The target is ribonuclease P protein component 4 from Candidatus Thorarchaeota: MSKRSHPRVKAKRLAEVRVEILWEQAKKAIKSGRPEIARQQMFSARKIAQRTRTKLPQHINRRVCRSCGSILVPGDNCRVRVRHNRSKHLAVTCLNCGRVKRYDINK

The starting antibody Fv, numbered sequentially along each chain, is: VH: QITLKESGPTLVKPTQTLTLTCTFSGFSMEIDYAAISWIRQPPGKALEWLALIDDDDYTKNNPSLKSRLTVTKDTSKNQVVLTMTNMDPVDTATYYCARKNSDALLDYWGQGTLVTVSS VL: DIQMTQSPSSLSTSVGDRVTITCRASQGIWDALAWYQQKPGKAPKLLIYEASSLQSGVASRFSGSGSGTDFTFTISSLQPEDVATYFCQQYFEMPYTFGQGTKLEIK

The predicted pose of the binder on its target:
């Protein structure tokens, strides 16, 4: 006899699969020169995560601008700098919307 | 205390070049990852974003005006300069400079300066 | 460019009334939406960011909601000092664009 998963666990697992599908579609849209479609895919992925109270996976979250959904390509649509202000960090600037994100650097 | 103030001519003739200076204090563009944006508001009309210059000398102009606009900065003087060529009466507006913070928000604005373009 | 459309263009109401202003984006802008107050002869003042977050020092009677394309700004109980023009602004992508504004008056 098959076991049935709890409905909330099933919903979260489905959301994770749907987010990964949207991520693959967004990468394809970027390769075909359609960044506006890629941002719509990332908008959908964020909405799914919000509705199911899940987080975007880190491999997606670090490559997508939190403010505009641009898939970040250093040297193209974003600028990356190493800064040593109070602590060593990366400063990533999205050149589409202007948002700056800081990432601490572990030695 | 964060402040920004616009300065420059208030009357310009058609075809002339407008030069406006934004003098700011109370923040560092490099340390705070700030940019200076220029925005204008024609009398009775909507605000229009013109351009910015950021902490790394990156500039972005509104595509509708891009060939007419140049933005430069002098960080030793805490100044940003907007140059707009070939002025026309439709360019009559109040011109503002504002700080764009690291979250892309225009959180502090100057009081604005009215620039009138007429013969 | 992303077009921002506000409604209504003007509003006249009484002290203590609830005020509602809407803003629609021509495409999805996630939650990259700010609301400003501009009093006559004064610079704009940022009130709300990320569609619903209250800027520090702003009275709690001001609020915002929405995501995607449809956004709402609310004053829960109108005060005399709230007479101003209110406008939305998207910061999803450059060029940043503004709604045309809503002029708010007291009857």
């Amino acid at each position: 006899m098959s076991k049935r998963s709890h409905p909330r666990v099933k919903a979260k697992r489905l959301a994770e699969v749907r987010v990964e599908i949207l991520w693959e579609q967004a990468k394809k849209a970027i390769k075909s020169g359609r960044p506006e479609i890629a941002r719509q895919q990332m908008f959908s992925a964020r909405k799914i995560a919000q509705r199911t109270r899940t987080k975007l996976p880190q491999h997606i979250n670090r490559r997508v601008c939190r403010s505009c959904g641009s898939i970040l390509v250093p040297g193209d649509n974003c600028r990356v700098r190493v800064r040593h202000n109070r602590s060593k960090h990366l400063a990533v600037t999205c050149l589409n919307c202007g948002r700056v994100k800081r990432y601490d650097i572990n030695k | 205390q964060i402040t920004l103030k616009e300065s420059g001519p208030t009357l310009v003739k058609p075809t002339q070049t407008l030069t406006l200076t934004c003098t700011f204090s109370g923040f560092s563009m490099e340390i705070d990852y700030a940019a200076i944006s220029w925005i204008r508001q024609p009398p009775g009309k909507a605000l229009e974003w013109l351009a910015l210059i950021d902490d790394d000398d990156y500039t972005k102009n509104n595509p509708s005006l891009k060939s007419r606009l140049t933005v430069t900065k002098d960080t030793s003087k805490n100044q940003v300069v907007l140059t707009m060529t070939n002025m026309d009466p439709v360019d009559t507006a109040t011109y503002y400079c504002a700080r764009k913070n690291s979250d892309a928000l225009l959180d502090y604005w100057g009081q604005g300066t009215l620039v009138t373009v007429s013969s | 460019d992303i077009q921002m459309t506000q409604s209504p263009s003007s509003l006249s109401t009484s002290v203590g009334d609830r005020v509602t202003i809407t803003c629609r984006a021509s495409q999805g802008i996630w939650d990259a939406l700010a609301w400003y107050q501009q009093k006559p002869g004064k610079a704009p003042k940022l009130l709300i960011y990320e569609a619903s977050s209250l800027q520090s020092g702003v009275a709690s009677r001001f609020s915002g909601s929405g995501s995607g394309t449809d956004f709402t700004f609310t004053i829960s109980s109108l005060q005399p000092e709230d007479v101003a023009t209110y406008f939305c602004q998207q910061y999803f992508e450059m060029p940043y664009t503004f709604g045309q504004g809503t002029k708010l008056e007291i009857k």

All structures and binding effects described here come from computation rather than measurement.

Following mutation of W to M at light-chain position 30, the complex is predicted to be about as stable as that of the starting design, which remains the baseline. The tryptophan lies against target M42, F43, R46, R66, C68 and G69, whereas methionine reaches only F43 and C68. The contacts do not explain why this loss is tolerated.

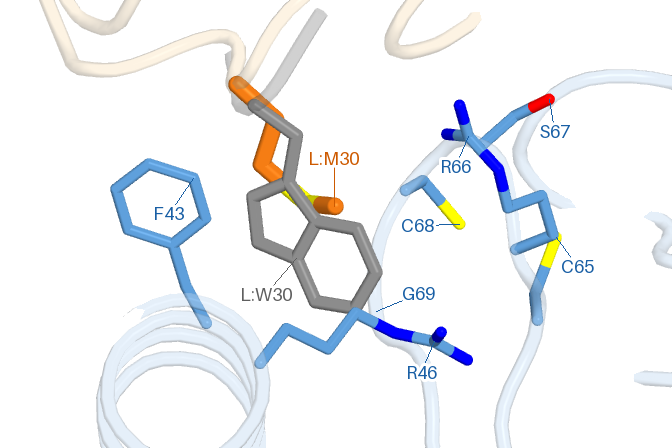
W (gray) to M (orange) at light-chain position 30, with target residues including F43, R46 and C68 in blue. In every panel, a dashed line is a polar contact in that particular model; the description keeps to bonds found in a majority of the models.

Should Y to W at heavy-chain position 58 and S to G at heavy-chain position 102 be introduced, recognition of the target is expected to continue largely unaltered. Either ring rests on target L95, and the hydrogen bond from position 102 to target V100 joins two backbones, so glycine can still form it. Neither mutation is kept.

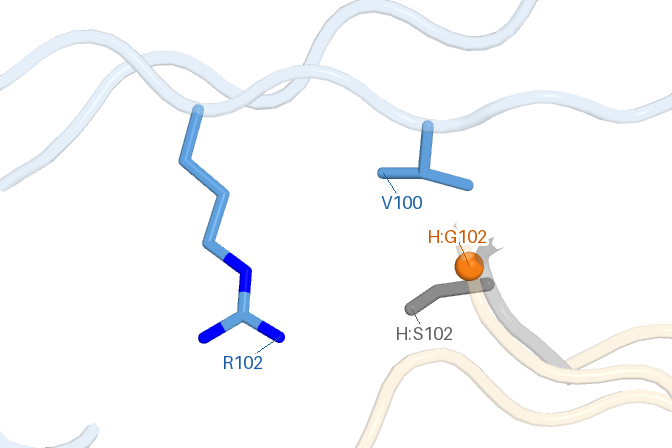
S to G at heavy-chain position 102, with target V100 and R102.

Mutation of D to G at heavy-chain position 32 leaves predicted affinity essentially as it is. The aspartate only grazes target R102 and glycine makes no lasting contact, suggesting that this side chain contributes little. The baseline stands.

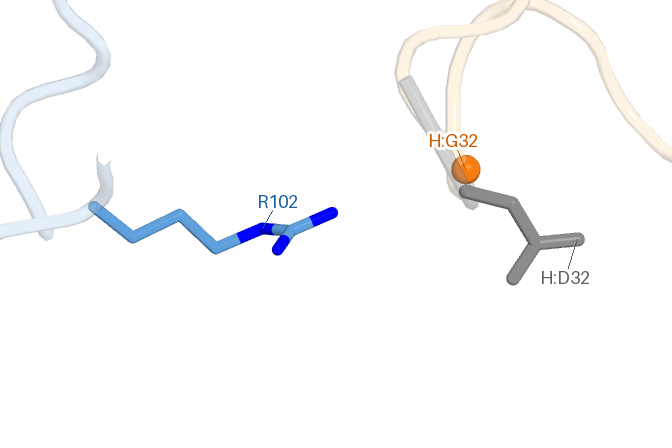
D to G at heavy-chain position 32, with target R102.

According to the prediction, the variant with Y to E at heavy-chain position 33 and D to L at heavy-chain position 54 binds much like the baseline, which is retained. Glutamate loses the tyrosine's contact with target R83, but keeps the hydrogen bond to H89 and adds a salt bridge to R102. Leucine trades a salt bridge with target R79 for packing against R79 and T93. Gains and losses may cancel.

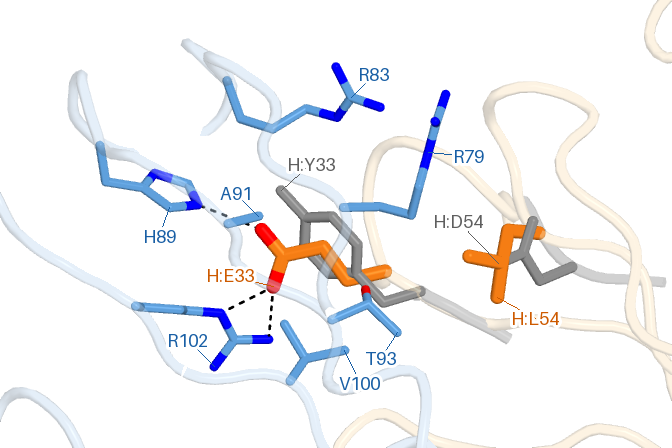
Y to E at heavy-chain position 33 and D to L at 54, with target R79, H89, T93 and R102.

Predicted binding strength for the variant with D to I at heavy-chain position 55 and W to S at light-chain position 30 is lower than for the baseline. Isoleucine cannot form the aspartate's salt bridges to target R79 and R83, and the small serine only brushes target F43 and S67. Either loss could be responsible, and both mutations are dropped.

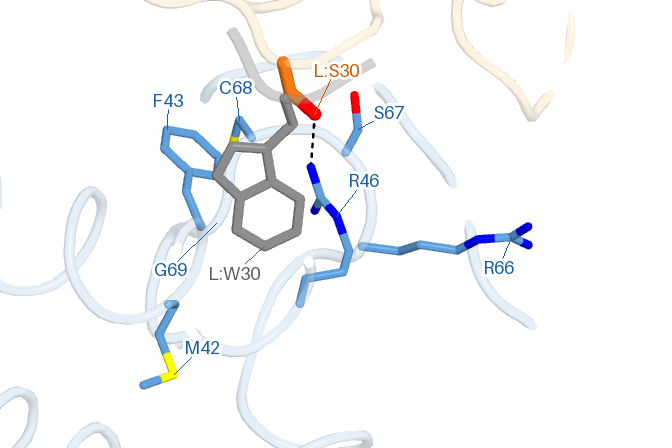
W to S at light-chain position 30, with target M42, F43, R46 and S67.

Following K to N at heavy-chain position 100 and E to T at light-chain position 93, the modelled complex is less stable, and the pair is discarded. Lysine touches target G98 and hydrogen-bonds to its backbone, while the shorter asparagine holds no contact. Threonine replaces a salt bridge to target R39 with a hydrogen bond to N96. The two effects cannot be separated.

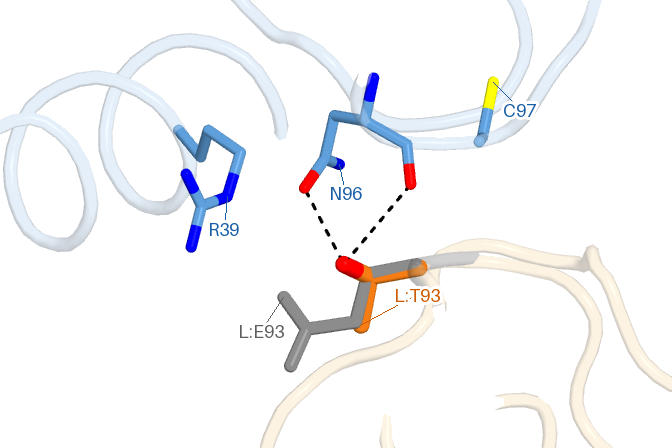
E to T at light-chain position 93, with target R39, N96 and C97.

Should Y to D at heavy-chain position 33 accompany M to H at light-chain position 94, recognition is predicted to deteriorate. Aspartate forms salt bridges with target R83 and R102 but loses the tyrosine's contacts with H89 and A91. Histidine preserves the methionine's contacts and adds a hydrogen bond to the backbone of target L95. The new polar bonds may not repay the loss of the ring, and neither mutation is kept.

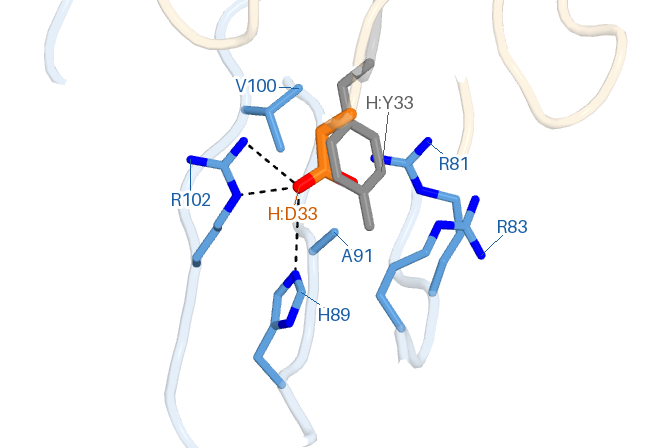
Y to D at heavy-chain position 33, with target R83, H89, A91 and R102.

Combining Y to R at heavy-chain position 33 with D to Y at heavy-chain position 56 greatly weakens predicted affinity, and the variant is set aside. It yields no reliable bound structure, so its contacts are unknown. Plausibly, it suffers from adding positive charge near target R83 and R102 while removing salt bridges to R79, R81 and R83.

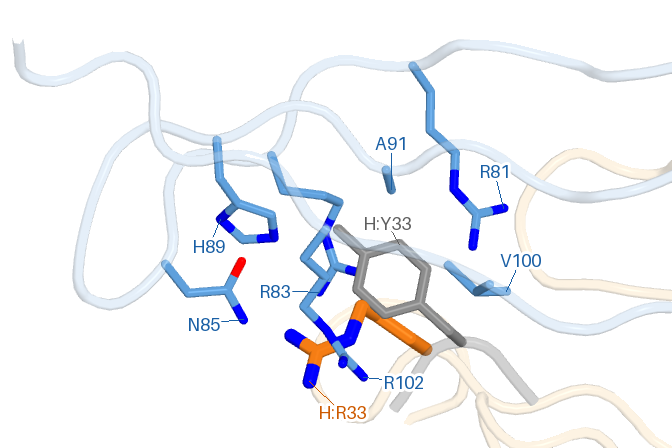
Y to R at heavy-chain position 33, with target R81, R83, H89 and R102.

According to the prediction, the variant with K to R at heavy-chain position 100 and F to M at light-chain position 92 binds better than the baseline, and so replaces it. Arginine stays against target G98 without the lysine's hydrogen bond, and heavy-chain A104 now meets that glycine too. Of the phenylalanine's partners, target R39, S67 and C68, methionine keeps C68. These contacts do not readily explain the gain, and neither mutation can be credited alone.

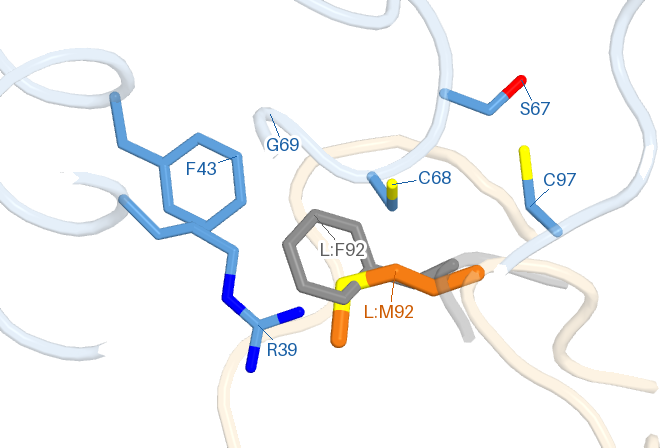
F to M at light-chain position 92, with target R39, S67 and C68.

Computed binding strength for M to Y at light-chain position 92 seems level with the new baseline. Tyrosine retains the contact with target C68 and adds packing and hydrogen bonds to R39. Such bonds may merely replace those made with water, and methionine stays.

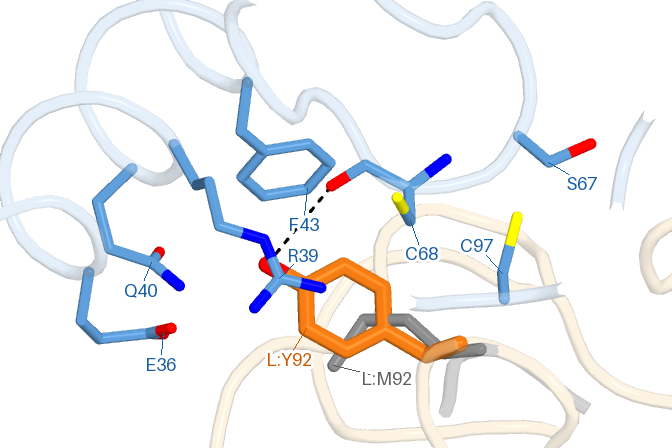
M to Y at light-chain position 92, with target R39 and C68.

Following D to Y at light-chain position 31, the complex is predicted to be more stable, and this variant becomes the baseline. The aspartate's salt bridge to target R66 gives way to a ring that lies against F43 and R46 and hydrogen-bonds to Q50. Nearby, light-chain W30 gains contact with target R39 and the R66 backbone, while light-chain E50 gains a salt bridge to target R46 and loses one to R99. Tyrosine probably suits this target helix by offering both a flat surface and a polar tip.

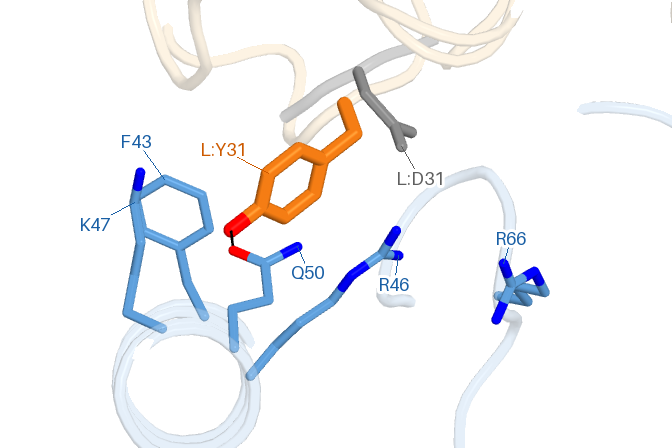
D to Y at light-chain position 31, with target F43, R46, Q50 and R66.

Should Y to H at heavy-chain position 33 be introduced, recognition is expected to deteriorate, so tyrosine is retained. Histidine still hydrogen-bonds to target H89 and touches R83, V100 and R102, but no longer packs against H89 or A91. The smaller ring appears to fill this site less well.

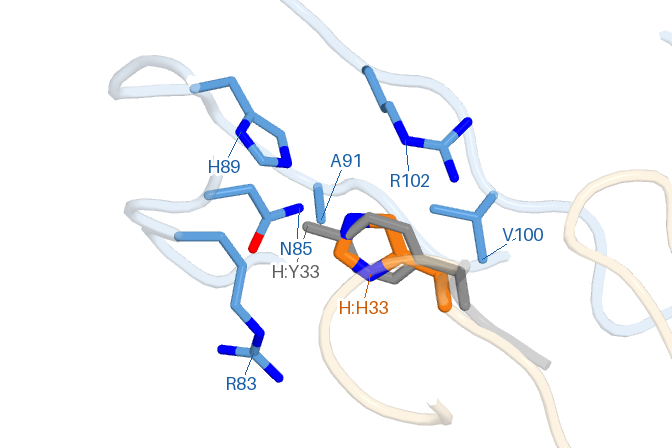
Y to H at heavy-chain position 33, with target R83, H89, A91 and V100.

Pairing R to T at heavy-chain position 100 with Y to R at light-chain position 31 sharply weakens predicted affinity, and both mutations are rejected. Threonine loses target G98. The new arginine gives up the packing against target F43 and R46 and only skims Q50, and its charge may be unwelcome near target R46 and K47.

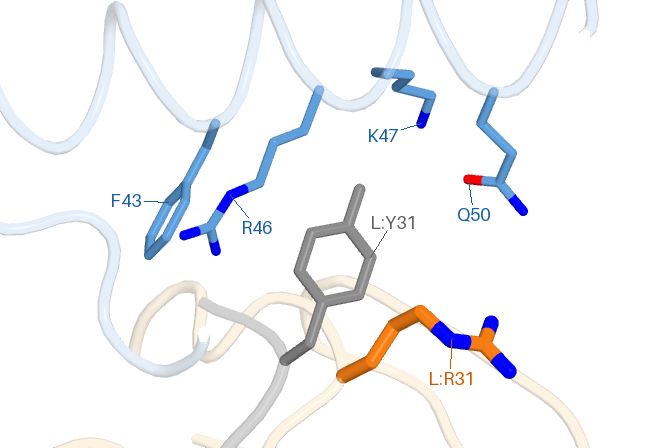
Y to R at light-chain position 31, with target F43, R46, K47 and Q50.

According to the prediction, the variant with R to V at heavy-chain position 100 binds worse than the baseline, which stands. Valine loses target G98, as asparagine and threonine do, suggesting that this position needs a long side chain, perhaps also a positive one. Light-chain W30 additionally loses contacts with target R39, R66 and C68.

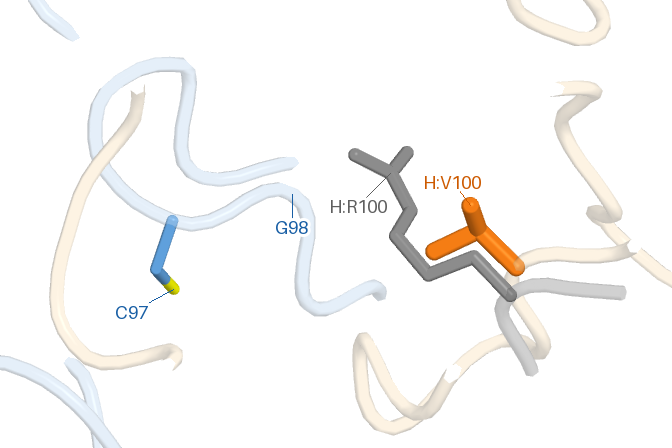
R to V at heavy-chain position 100, with target C97 and G98.

Modelled binding strength for D to E at heavy-chain position 55 seems level with the baseline, and aspartate stays. Glutamate keeps the salt bridge to target R79 but not that to R83, which therefore appears dispensable here.

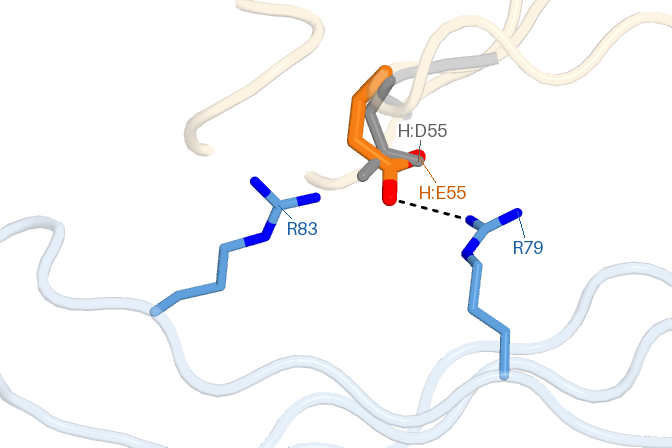
D to E at heavy-chain position 55, with target R79 and R83.

Following Y to R at heavy-chain position 33 alone, the modelled complex is far less stable, and the mutation is discarded. Arginine still touches target R83 and V100, but loses H89 and A91 and brings its positive charge close to R83 and R102. Repulsion probably explains why it costs more than histidine does.

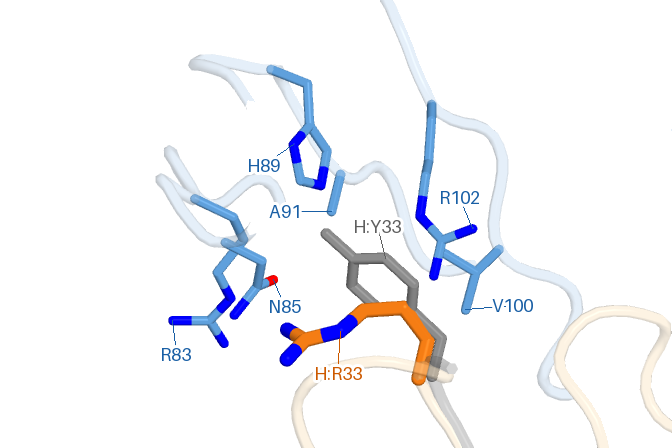
Y to R at heavy-chain position 33, with target R83, H89, V100 and R102.

Should D to Y at heavy-chain position 56 be combined with E to N at light-chain position 93, predicted recognition continues much as before, and neither is adopted. Tyrosine gives up salt bridges to target R79, R81 and R83 but lies against R79 and R81, which may compensate. Either light-chain residue only grazes target N96. This tolerance suggests that heavy-chain R33 is the main liability in its earlier pairing with Y56.

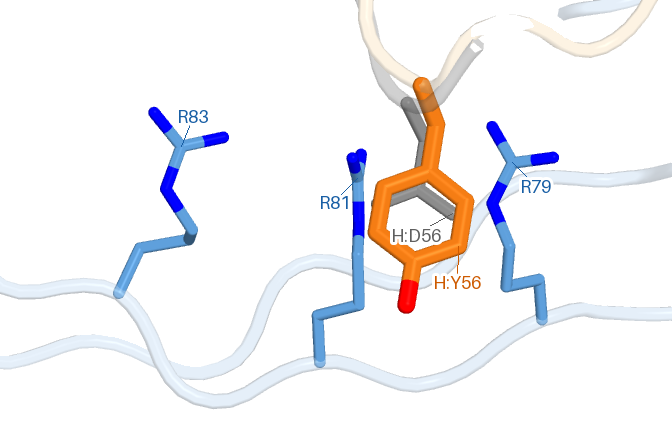
D to Y at heavy-chain position 56, with target R79, R81 and R83.

Introducing Y to D at heavy-chain position 33 with A to S at heavy-chain position 104 weakens predicted affinity, leaving the baseline in place. Aspartate again pairs with target R83 and R102 while losing H89 and A91, and heavy-chain D55 and D56 lose salt bridges to target R79 and R83, respectively. Serine exchanges packing against target C97 and G98 for hydrogen bonds to the C97 and R99 backbone. The decline in both heavy-chain D33 variants implicates aspartate without isolating it.

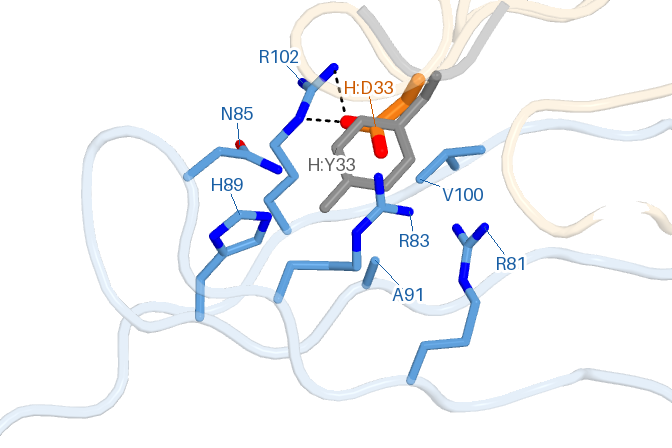
Y to D at heavy-chain position 33, with target R81, R83, H89 and R102.

The best design carries K to R at heavy-chain position 100, D to Y at light-chain position 31 and F to M at light-chain position 92. It has a confidently modelled interface and is predicted to bind far better than the starting design.

Its sequence is: VH: QITLKESGPTLVKPTQTLTLTCTFSGFSMEIDYAAISWIRQPPGKALEWLALIDDDDYTKNNPSLKSRLTVTKDTSKNQVVLTMTNMDPVDTATYYCARRNSDALLDYWGQGTLVTVSS VL: DIQMTQSPSSLSTSVGDRVTITCRASQGIWYALAWYQQKPGKAPKLLIYEASSLQSGVASRFSGSGSGTDFTFTISSLQPEDVATYFCQQYMEMPYTFGQGTKLEIK

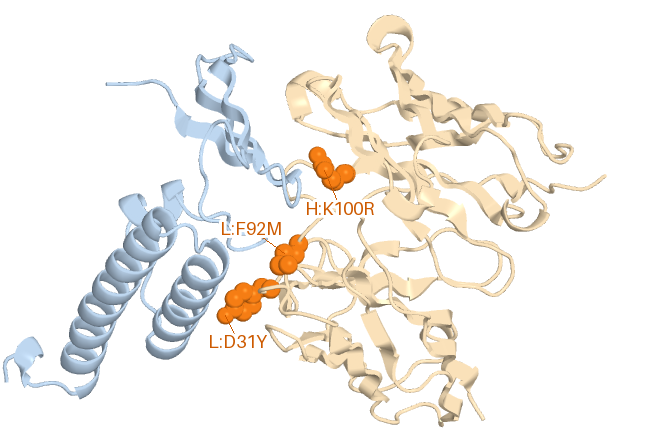
The whole final complex, with the target pale blue, the binder pale orange and side chains that differ from the start as orange spheres.

Against this arginine-rich surface, the predictions favor aromatic packing supported by acidic side chains. Light-chain W30 and Y31 cover the target helix around F43 and R46, and Y31 is the only gain traced to a single mutation, although methionine is tolerated at position 30 in the starting design. On the target strands, heavy-chain position 33 favors tyrosine, which both packs and hydrogen-bonds to target H89; glutamate matches it in one double mutant. Heavy-chain position 100 favors a long, basic side chain that reaches target G98.

Heavy-chain D54, D55 and D56 meet the cluster of target R79, R81 and R83, yet each accepts some substitution, as does light-chain position 92. Heavy-chain S102 and light-chain M94 hydrogen-bond through their backbones. The predictions disfavor arginine at heavy-chain position 33 most clearly, along with histidine and probably aspartate there, and short side chains at heavy-chain position 100. On the weaker evidence of paired mutations, they also caution against serine at light-chain position 30, arginine at light-chain position 31 and isoleucine at heavy-chain position 55.